The target is a bacterial metal-dependent phosphohydrolase, or possibly one domain of it. The site is formed by several helices and nearby loops, and it mixes hydrophobic side chains with histidines and charged residues.

Target sequence: MITSKLIGDIEKFVYKQGAPSIFHIDLARNKAVELARKLKGDEKVVELGALLMDCMIAKALALGKLPEHVKMSEDKVAALLVKSRLSDEEKANVLRCVREHHGVKKFYSLESEICCNADCYRFASVSGVIGGMINSPGIPLDELAKLYSLKADEKWNALSLGICKRELKDQYRIIKLFLGSYHKN

The binder is a 70-residue minibinder with three helices, and its starting sequence is: MSFLDYYNKFKKTKDSKKVYDEMEKDALEKLEKARESSGGGSSEESEKLYEKLFENYLKRAKIVLILFYL

This is the structural model for those sequences.
Amino acid sequence: MITSKLIGDIEKFVYKQGAPSIFHIDLARNKAVELARKLKGDEKVVELGALLMDCMIAKALALGKLPEHVKMSEDKVAALLVKSRLSDEEKANVLRCVREHHGVKKFYSLESEICCNADCYRFASVSGVIGGMINSPGIPLDELAKLYSLKADEKWNALSLGICKRELKDQYRIIKLFLGSYHKN
Amino acid sequence: MSFLDYYNKFKKTKDSKKVYDEMEKDALEKLEKARESSGGGSSEESEKLYEKLFENYLKRAKIVLILFYL
């Protein structure tokens, strides 16, 4: 059984890792819980999965192993859950959320699909783009506009849930037009 | 080389540290070029400015790298 205490302890752990920003962590976490409510998924599994899915990305950067960050996060989550009171199925499903949130062709649970789609809101929603840019101080504006335009395409193409595609279709078009109109003055 | 060029390199590479080191080297070259263009002031204030610009560039490169892999 996933408890509020466990979620609170995991929240503290991931907030301390230094990346992603708390903005990005909470955006994906909150969207995953919202989607689980709408799609009748396990709200606690997706909340925990979304909190943990990038938990080792800062460490991966420090070690020069960024392409391995998802696997590193999965391994860390497996270790964190060993002493937990979660069922074997809950543990497996949280691990699916971590493993399958990025770059996969197949989802082995509704919850892992939800976490992947929630992740996409970081770059394919207007609030994700605006909040993310505010949390990226000092990057040259022309480079930032190009980066977010590319990430918007990546995440729009990664969406699999119809509810998410319908919600983000107009937002994605707005993002592409807005960022595509940037001129350095 | 732009950050976008490095984004594509990161997507293809099996050695992200090598690409990051290339970004760091490129940043040093750009800052040295800028120092030469500005008349090359060698005061303590000038050297502090260039050190700060280099540190800020590396901080930004790390943010960009994290964003690419989210």
């Amino acid at each position: 059984m996933i408890t509020s205490k466990l979620i609170g302890d995991i929240e503290k752990f991931v907030y301390k890792q230094g990346a992603p920003s708390i903005f990005h962590i909470d955006l994906a976490r909150n969207k995953a819980v919202e989607l689980a409510r709408k799609l009748k998924g396990d709200e606690k599994v997706v909340e925990l999965g979304a909190l943990l899915m990038d938990c080792m990305i800062a460490k991966a950067l420090a070690l020069g192993k960024l392409p391995e960050h998802v696997k590193m996060s999965e391994d860390k989550v497996a270790a964190l859950l060993v002493k937990s009171r979660l069922s074997d199925e809950e543990k497996a499903n949280v691990l699916r959320c971590v493993r399958e949130h990025h770059g996969v062709k197949k989802f082995y649970s509704l919850e892992s699909e939800i976490c992947c789609n929630a992740d996409c809101y970081r770059f394919a929603s207007v609030s994700g783009v605006i909040g993310g840019m505010i949390n990226s101080p000092g990057i040259p504006l022309d480079e930032l506009a190009k980066l977010y335009s590319l990430k918007a395409d990546e995440k729009w193409n990664a969406l699999s849930l119809g509810i998410c595609k319908r919600e983000l279709k107009d937002q994605y078009r707005i993002i592409k037009l807005f960022l595509g109109s940037y001129h350095k003055n | 080389m732009s950050f976008l060029d490095y984004y594509n390199k990161f997507k293809k590479t099996k050695d992200s540290k090598k690409v990051y080191d290339e970004m760091e080297k490129d940043a040093l070259e750009k800052l040295e070029k800028a120092r030469e263009s500005s008349g090359g002031g060698s005061s303590e204030e000038s050297e502090k400015l260039y050190e700060k610009l280099f540190e800020n560039y590396l901080k930004r490169a790390k943010i960009v790298l994290i964003l690419f892999y989210l």

Each variant is made from the baseline, meaning the best design so far, and is compared with it. All structures and effects on binding are computed rather than measured.

## L65M in helix 3

Binder Leu65 rests against target Leu61 and Leu66. The likely effect of L65M is that binding gets neither stronger nor weaker. Methionine only grazes target Leu66, which suggests that close packing here is not essential. The baseline keeps leucine.

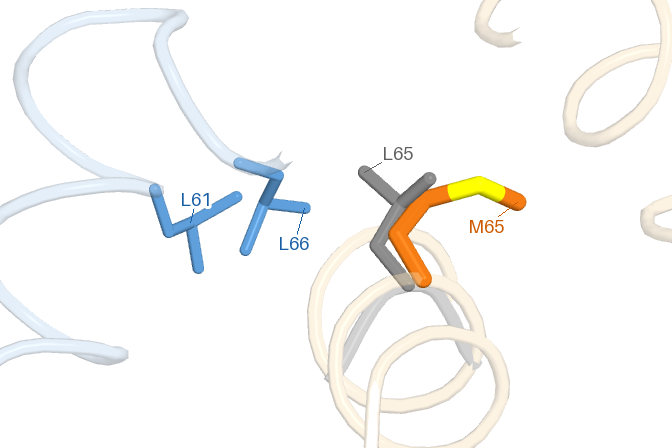
L65M, with the old side chain in gray, the new one in orange, and target Leu61 and Leu66 in blue. Here and below, any dashes link polar atoms that lie close in one sampled model; the description keeps to bonds found in a majority of the models.

## F3L in helix 1

Binder Phe3 lies against target Glu143. With F3L, the binder is predicted to grip the target about the same, so the baseline stands. Leucine hardly reaches that glutamate, and binder Arg60 loses its hydrogen bond to the backbone of target Gly138. Neither contact seems critical in this design.

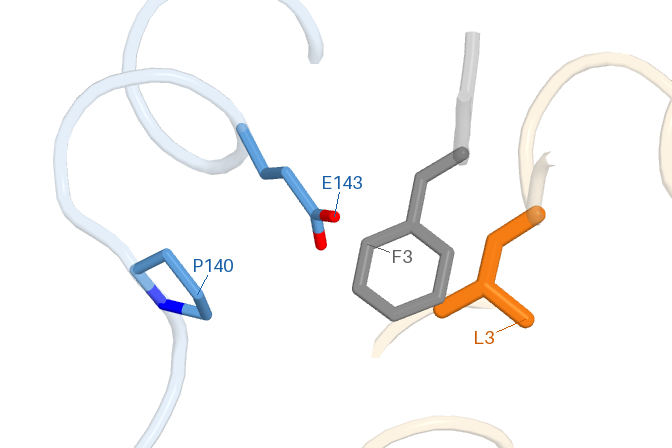
F3L beside target Pro140 and Glu143.

## K17R in helix 2

Binder Lys17 touches target Gly64. Versus the baseline, the K17R variant is probably an equally good binder, and it is not kept. Arginine preserves the charge and the contact, and adds a hydrogen bond to the backbone of target Leu63. Binder Ser16 meanwhile loses its bond to target Gly64, so gains and losses may cancel.

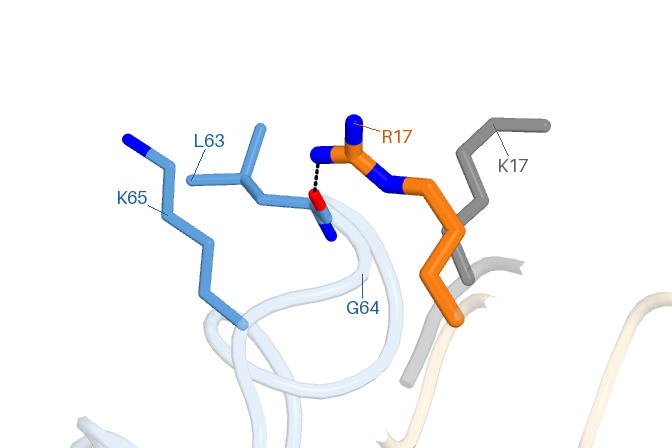
K17R near target Leu63, Gly64 and Lys65.

## L65R in helix 3

L65R replaces the binder leucine that meets target Leu61 and Leu66. With this change applied, binding is presumably reduced, and leucine stays. The variant cannot be placed reliably on the target, so its contacts are unknown. A plausible cause is that a charged group suits this nonpolar patch less than leucine or methionine does.

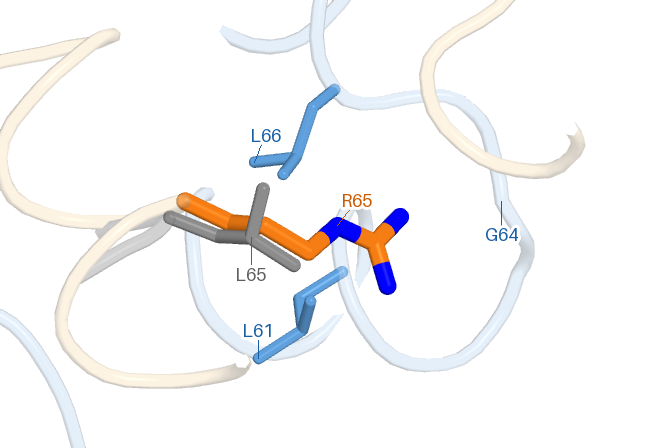
L65R with target Leu61, Gly64 and Leu66.

## S16A in helix 2

Binder Ser16 hydrogen-bonds to the backbone of target Gly64 and touches target Pro67. S16A is predicted to be neutral for binding, leaving the baseline as it is. Alanine keeps the proline contact but has no hydroxyl to make the bond. That bond may be worth little, as is common where water can substitute.

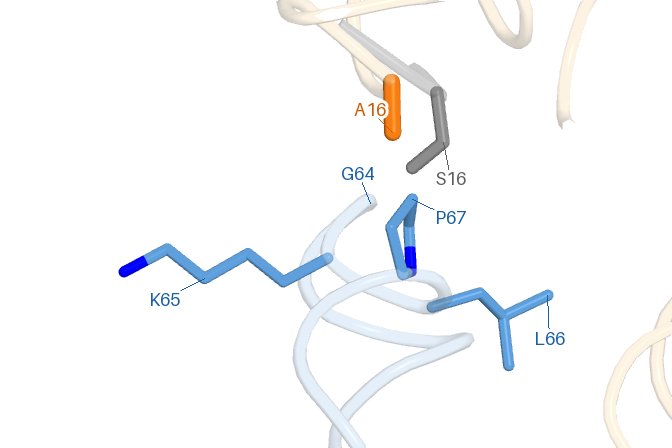
S16A alongside target Gly64, Lys65, Leu66 and Pro67.

## I66V in helix 3

Binder Ile66 sits among target Ala19, Ile57 and Leu61. I66V likely makes binding neither stronger nor weaker, and isoleucine remains. Valine, a carbon shorter, reaches only the alanine. New contacts elsewhere, such as binder Phe3 against target Ile139, may make up the difference.

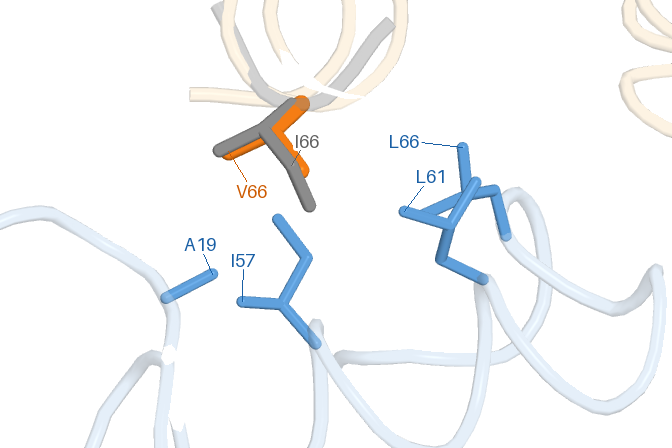
I66V among target Ala19, Ile57, Leu61 and Leu66.

## L70I at the C-terminus

Binder Leu70 contacts target Pro20, His24, Asp54 and Phe123, and its backbone hydrogen-bonds to target His102 and Lys155. With L70I, the binder is predicted to grip the target far better, and this variant becomes the baseline.

Isoleucine keeps those partners except target Asp54 and His102. In helix 1, the backbones of binder Phe3 and Leu4 gain hydrogen bonds to target Glu143. The differently branched side chain may shift how the binder sits, but its own contacts do not explain so large a gain.

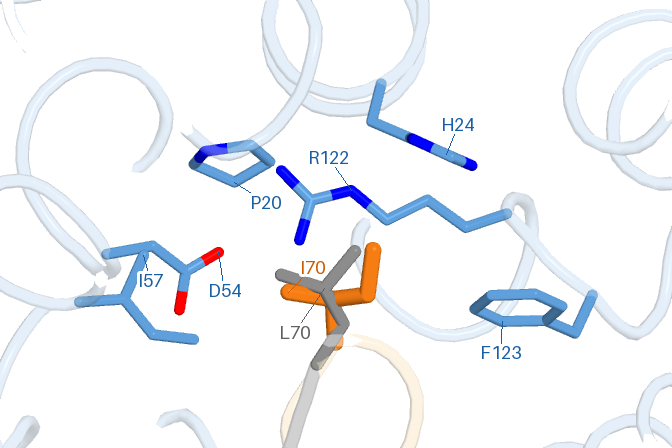
L70I surrounded by target Pro20, His24, Asp54 and Phe123.

## F3W in helix 1

Binder Phe3 now lies against target Pro140 and Glu143, with a backbone hydrogen bond to the latter. Versus the baseline, the F3W variant is probably a much weaker binder, and it is dropped. Tryptophan touches only the glutamate, and the backbone bonds from binder positions 3 and 4 disappear. The larger ring may push the start of helix 1 out of place.

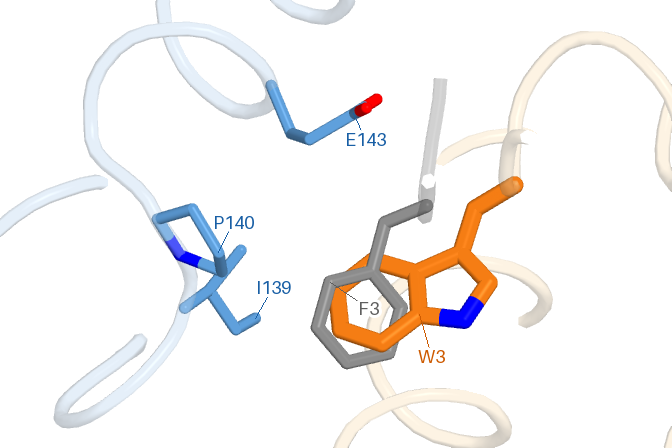
F3W next to target Ile139, Pro140 and Glu143.

## Y69L in helix 3

Binder Tyr69 nestles against target Leu66, Pro67, His69 and His102. With Y69L applied, binding is presumably much reduced, so tyrosine stays. No dependable bound structure emerges, which leaves the cause uncertain. Leucine may lack the reach and flat face that let a ring fit against proline and histidine.

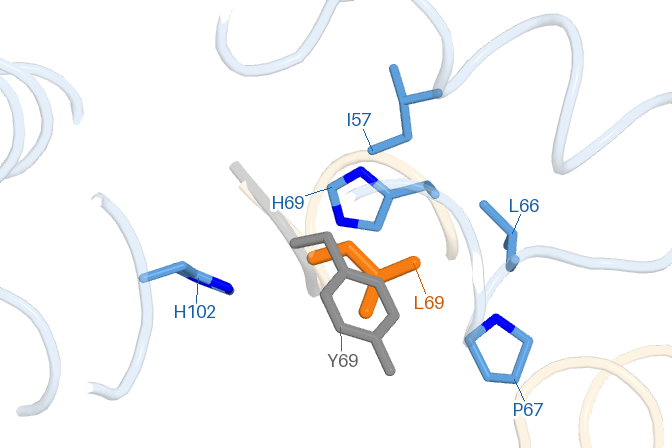
Y69L with target Leu66, Pro67, His69 and His102.

## L67F in helix 3

Binder Leu67 fits among target Phe123, Leu147, Tyr148 and Lys151, and its backbone hydrogen-bonds to that lysine. L67F is predicted to be detrimental to binding and is not carried forward. Phenylalanine keeps the bond and reaches target His24, but no longer lies along the lysine. The pocket probably accommodates leucine more easily than a bigger, rigid ring.

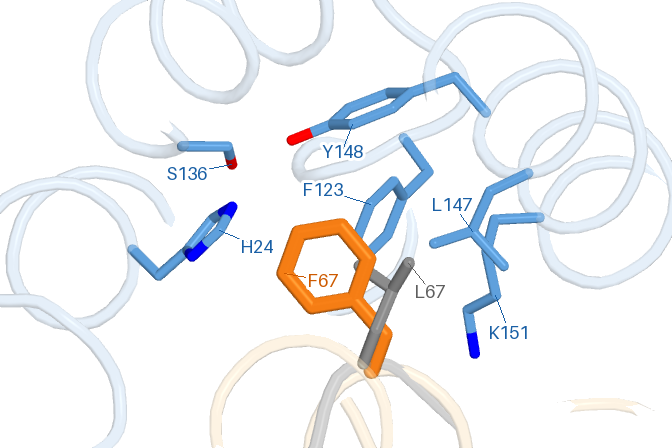
L67F amid target His24, Phe123, Leu147, Tyr148 and Lys151.

## K17Y in helix 2

Binder Lys17 still touches target Gly64. The likely effect of K17Y is that binding gets much weaker, so lysine is retained. Tyrosine instead leans on target Leu63 and hydrogen-bonds to its backbone, while helix 1 loses contacts with target Pro140, Glu143 and Lys146. Arginine makes a similar bond without penalty in the starting design, so ring bulk or the lost charge may be responsible.

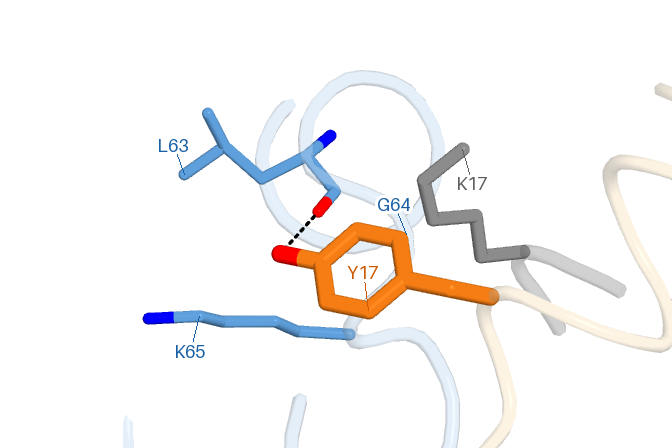
K17Y near target Leu63, Gly64 and Lys65.

## L4W in helix 1

Binder Leu4 contacts target Lys146 and Leu147, and its backbone bonds to target Glu143. With L4W, the binder is expected to grip the target far worse, and the baseline holds. Tryptophan lies against target Lys146 and Leu150, and binder positions 3 and 4 lose their backbone bonds to the glutamate. As with F3W, bulk seems to unseat helix 1, and new contacts from helix 2 apparently cannot compensate.

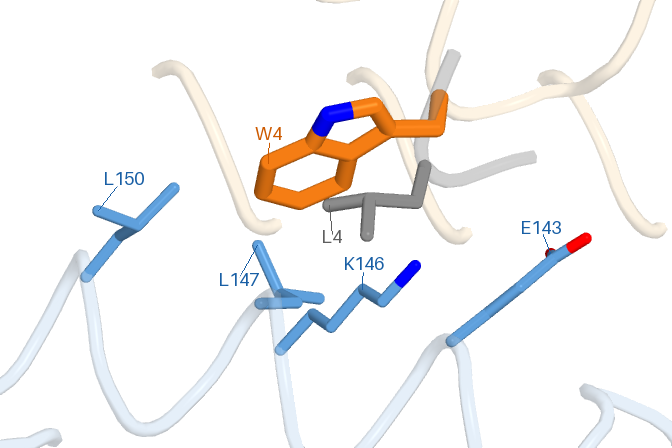
L4W beside target Glu143, Lys146, Leu147 and Leu150.

## Y69K in helix 3

Y69K replaces the binder ring that meets target Leu66, Pro67, His69 and His102. Versus the baseline, this variant is probably by far the weaker binder, and it is discarded. Its placement is too uncertain for contacts to be read. Together with Y69L, the result suggests that neither a flexible charged chain nor a plain hydrophobic one can stand in for tyrosine.

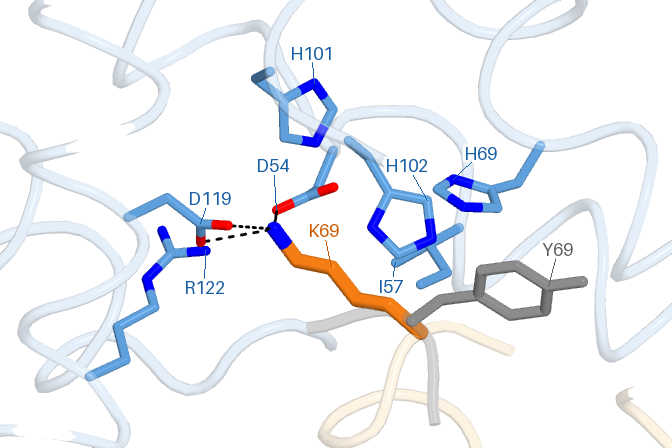
Y69K with target Asp54, His69, His102 and Asp119.

## R60A in helix 3

Binder Arg60 lies over target Gly138 and Ile139. With R60A applied, binding is presumably enhanced, and this variant becomes the baseline. Alanine touches only the glycine, but binder Phe3 now reaches target Ile139, and binder Ile63 meets target Ser136. Removing the long, charged side chain may let the binder settle closer to this target loop.

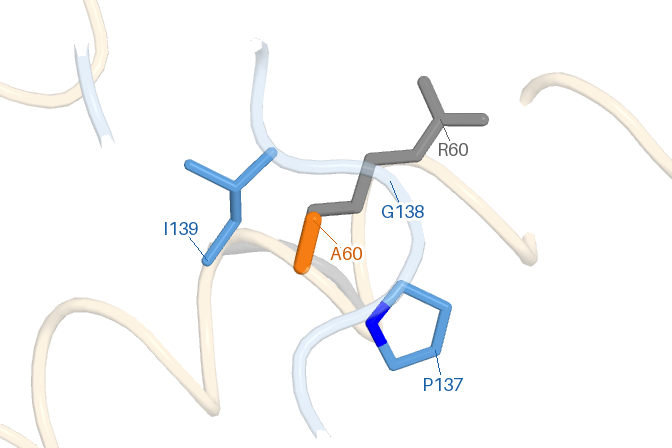
R60A by target Pro137, Gly138 and Ile139.

## I70L at the C-terminus

Binder Ile70 contacts target Pro20, His24 and Phe123, with a backbone bond to target Lys155. Applied to this binder, the reversal I70L is predicted to be neutral for binding, so isoleucine stays. Leucine makes the same contacts. The large advantage of isoleucine thus does not recur with binder Ala60 present. It may depend on the rest of the design, though the contacts do not show why.

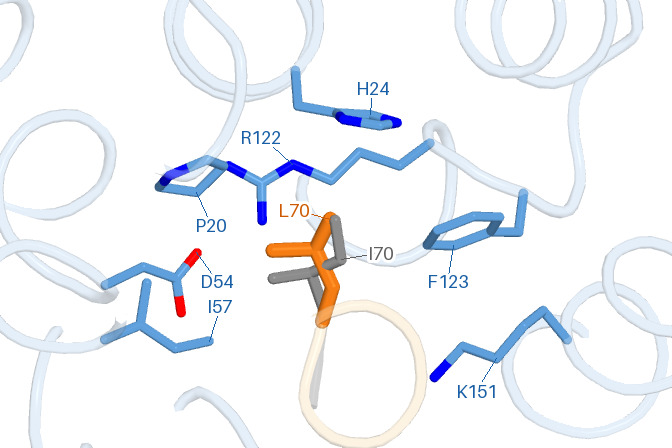
I70L surrounded by target Pro20, His24, Asp54 and Phe123.

## The resulting design

The best design carries R60A and L70I. It is predicted to bind far better than the starting design, and its interface is modelled with confidence.

Final sequence: MSFLDYYNKFKKTKDSKKVYDEMEKDALEKLEKARESSGGGSSEESEKLYEKLFENYLKAAKIVLILFYI

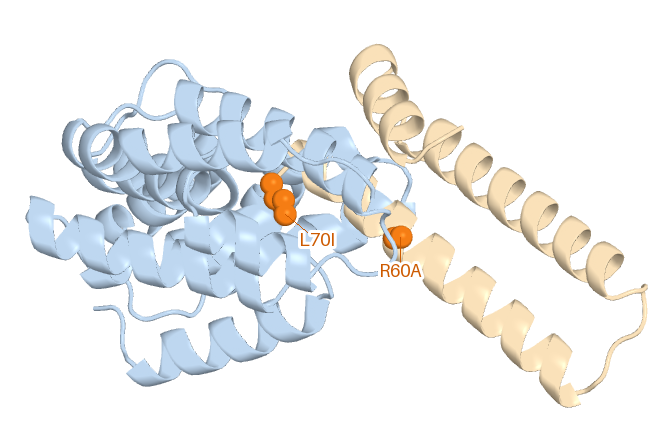
The final complex, with the target in pale blue, the binder in pale orange, and the side chains changed by R60A and L70I as orange spheres.

## What this target wants

The predictions favor an interface carried by the end of binder helix 3 and the C-terminal residue. Binder position 67 prefers leucine to phenylalanine against target Phe123, Leu147 and Tyr148. Binder position 69 strongly prefers tyrosine to leucine or lysine against target Leu66, Pro67 and His69. At binder position 70, a branched aliphatic side chain suits target Pro20, His24 and Phe123, with isoleucine matching or beating leucine depending on context. Earlier in helix 3, alanine is favored over arginine at position 60, position 65 accepts leucine or methionine, and position 66 accepts isoleucine or valine.

The start of binder helix 1 appears to be a second anchor, with its backbone bonded to target Glu143. Phenylalanine at binder position 3 and leucine at position 4 suit it, and the starting design also tolerates leucine at position 3. In helix 2, that design accepts serine or alanine at position 16 and lysine or arginine at position 17.

The predictions disfavor larger aromatic side chains at binder positions 3, 4, 17 and 67, arginine at position 65, and loss of the ring at position 69. A new local contact is a poor guide alone, since it can come at the cost of contacts elsewhere in the interface.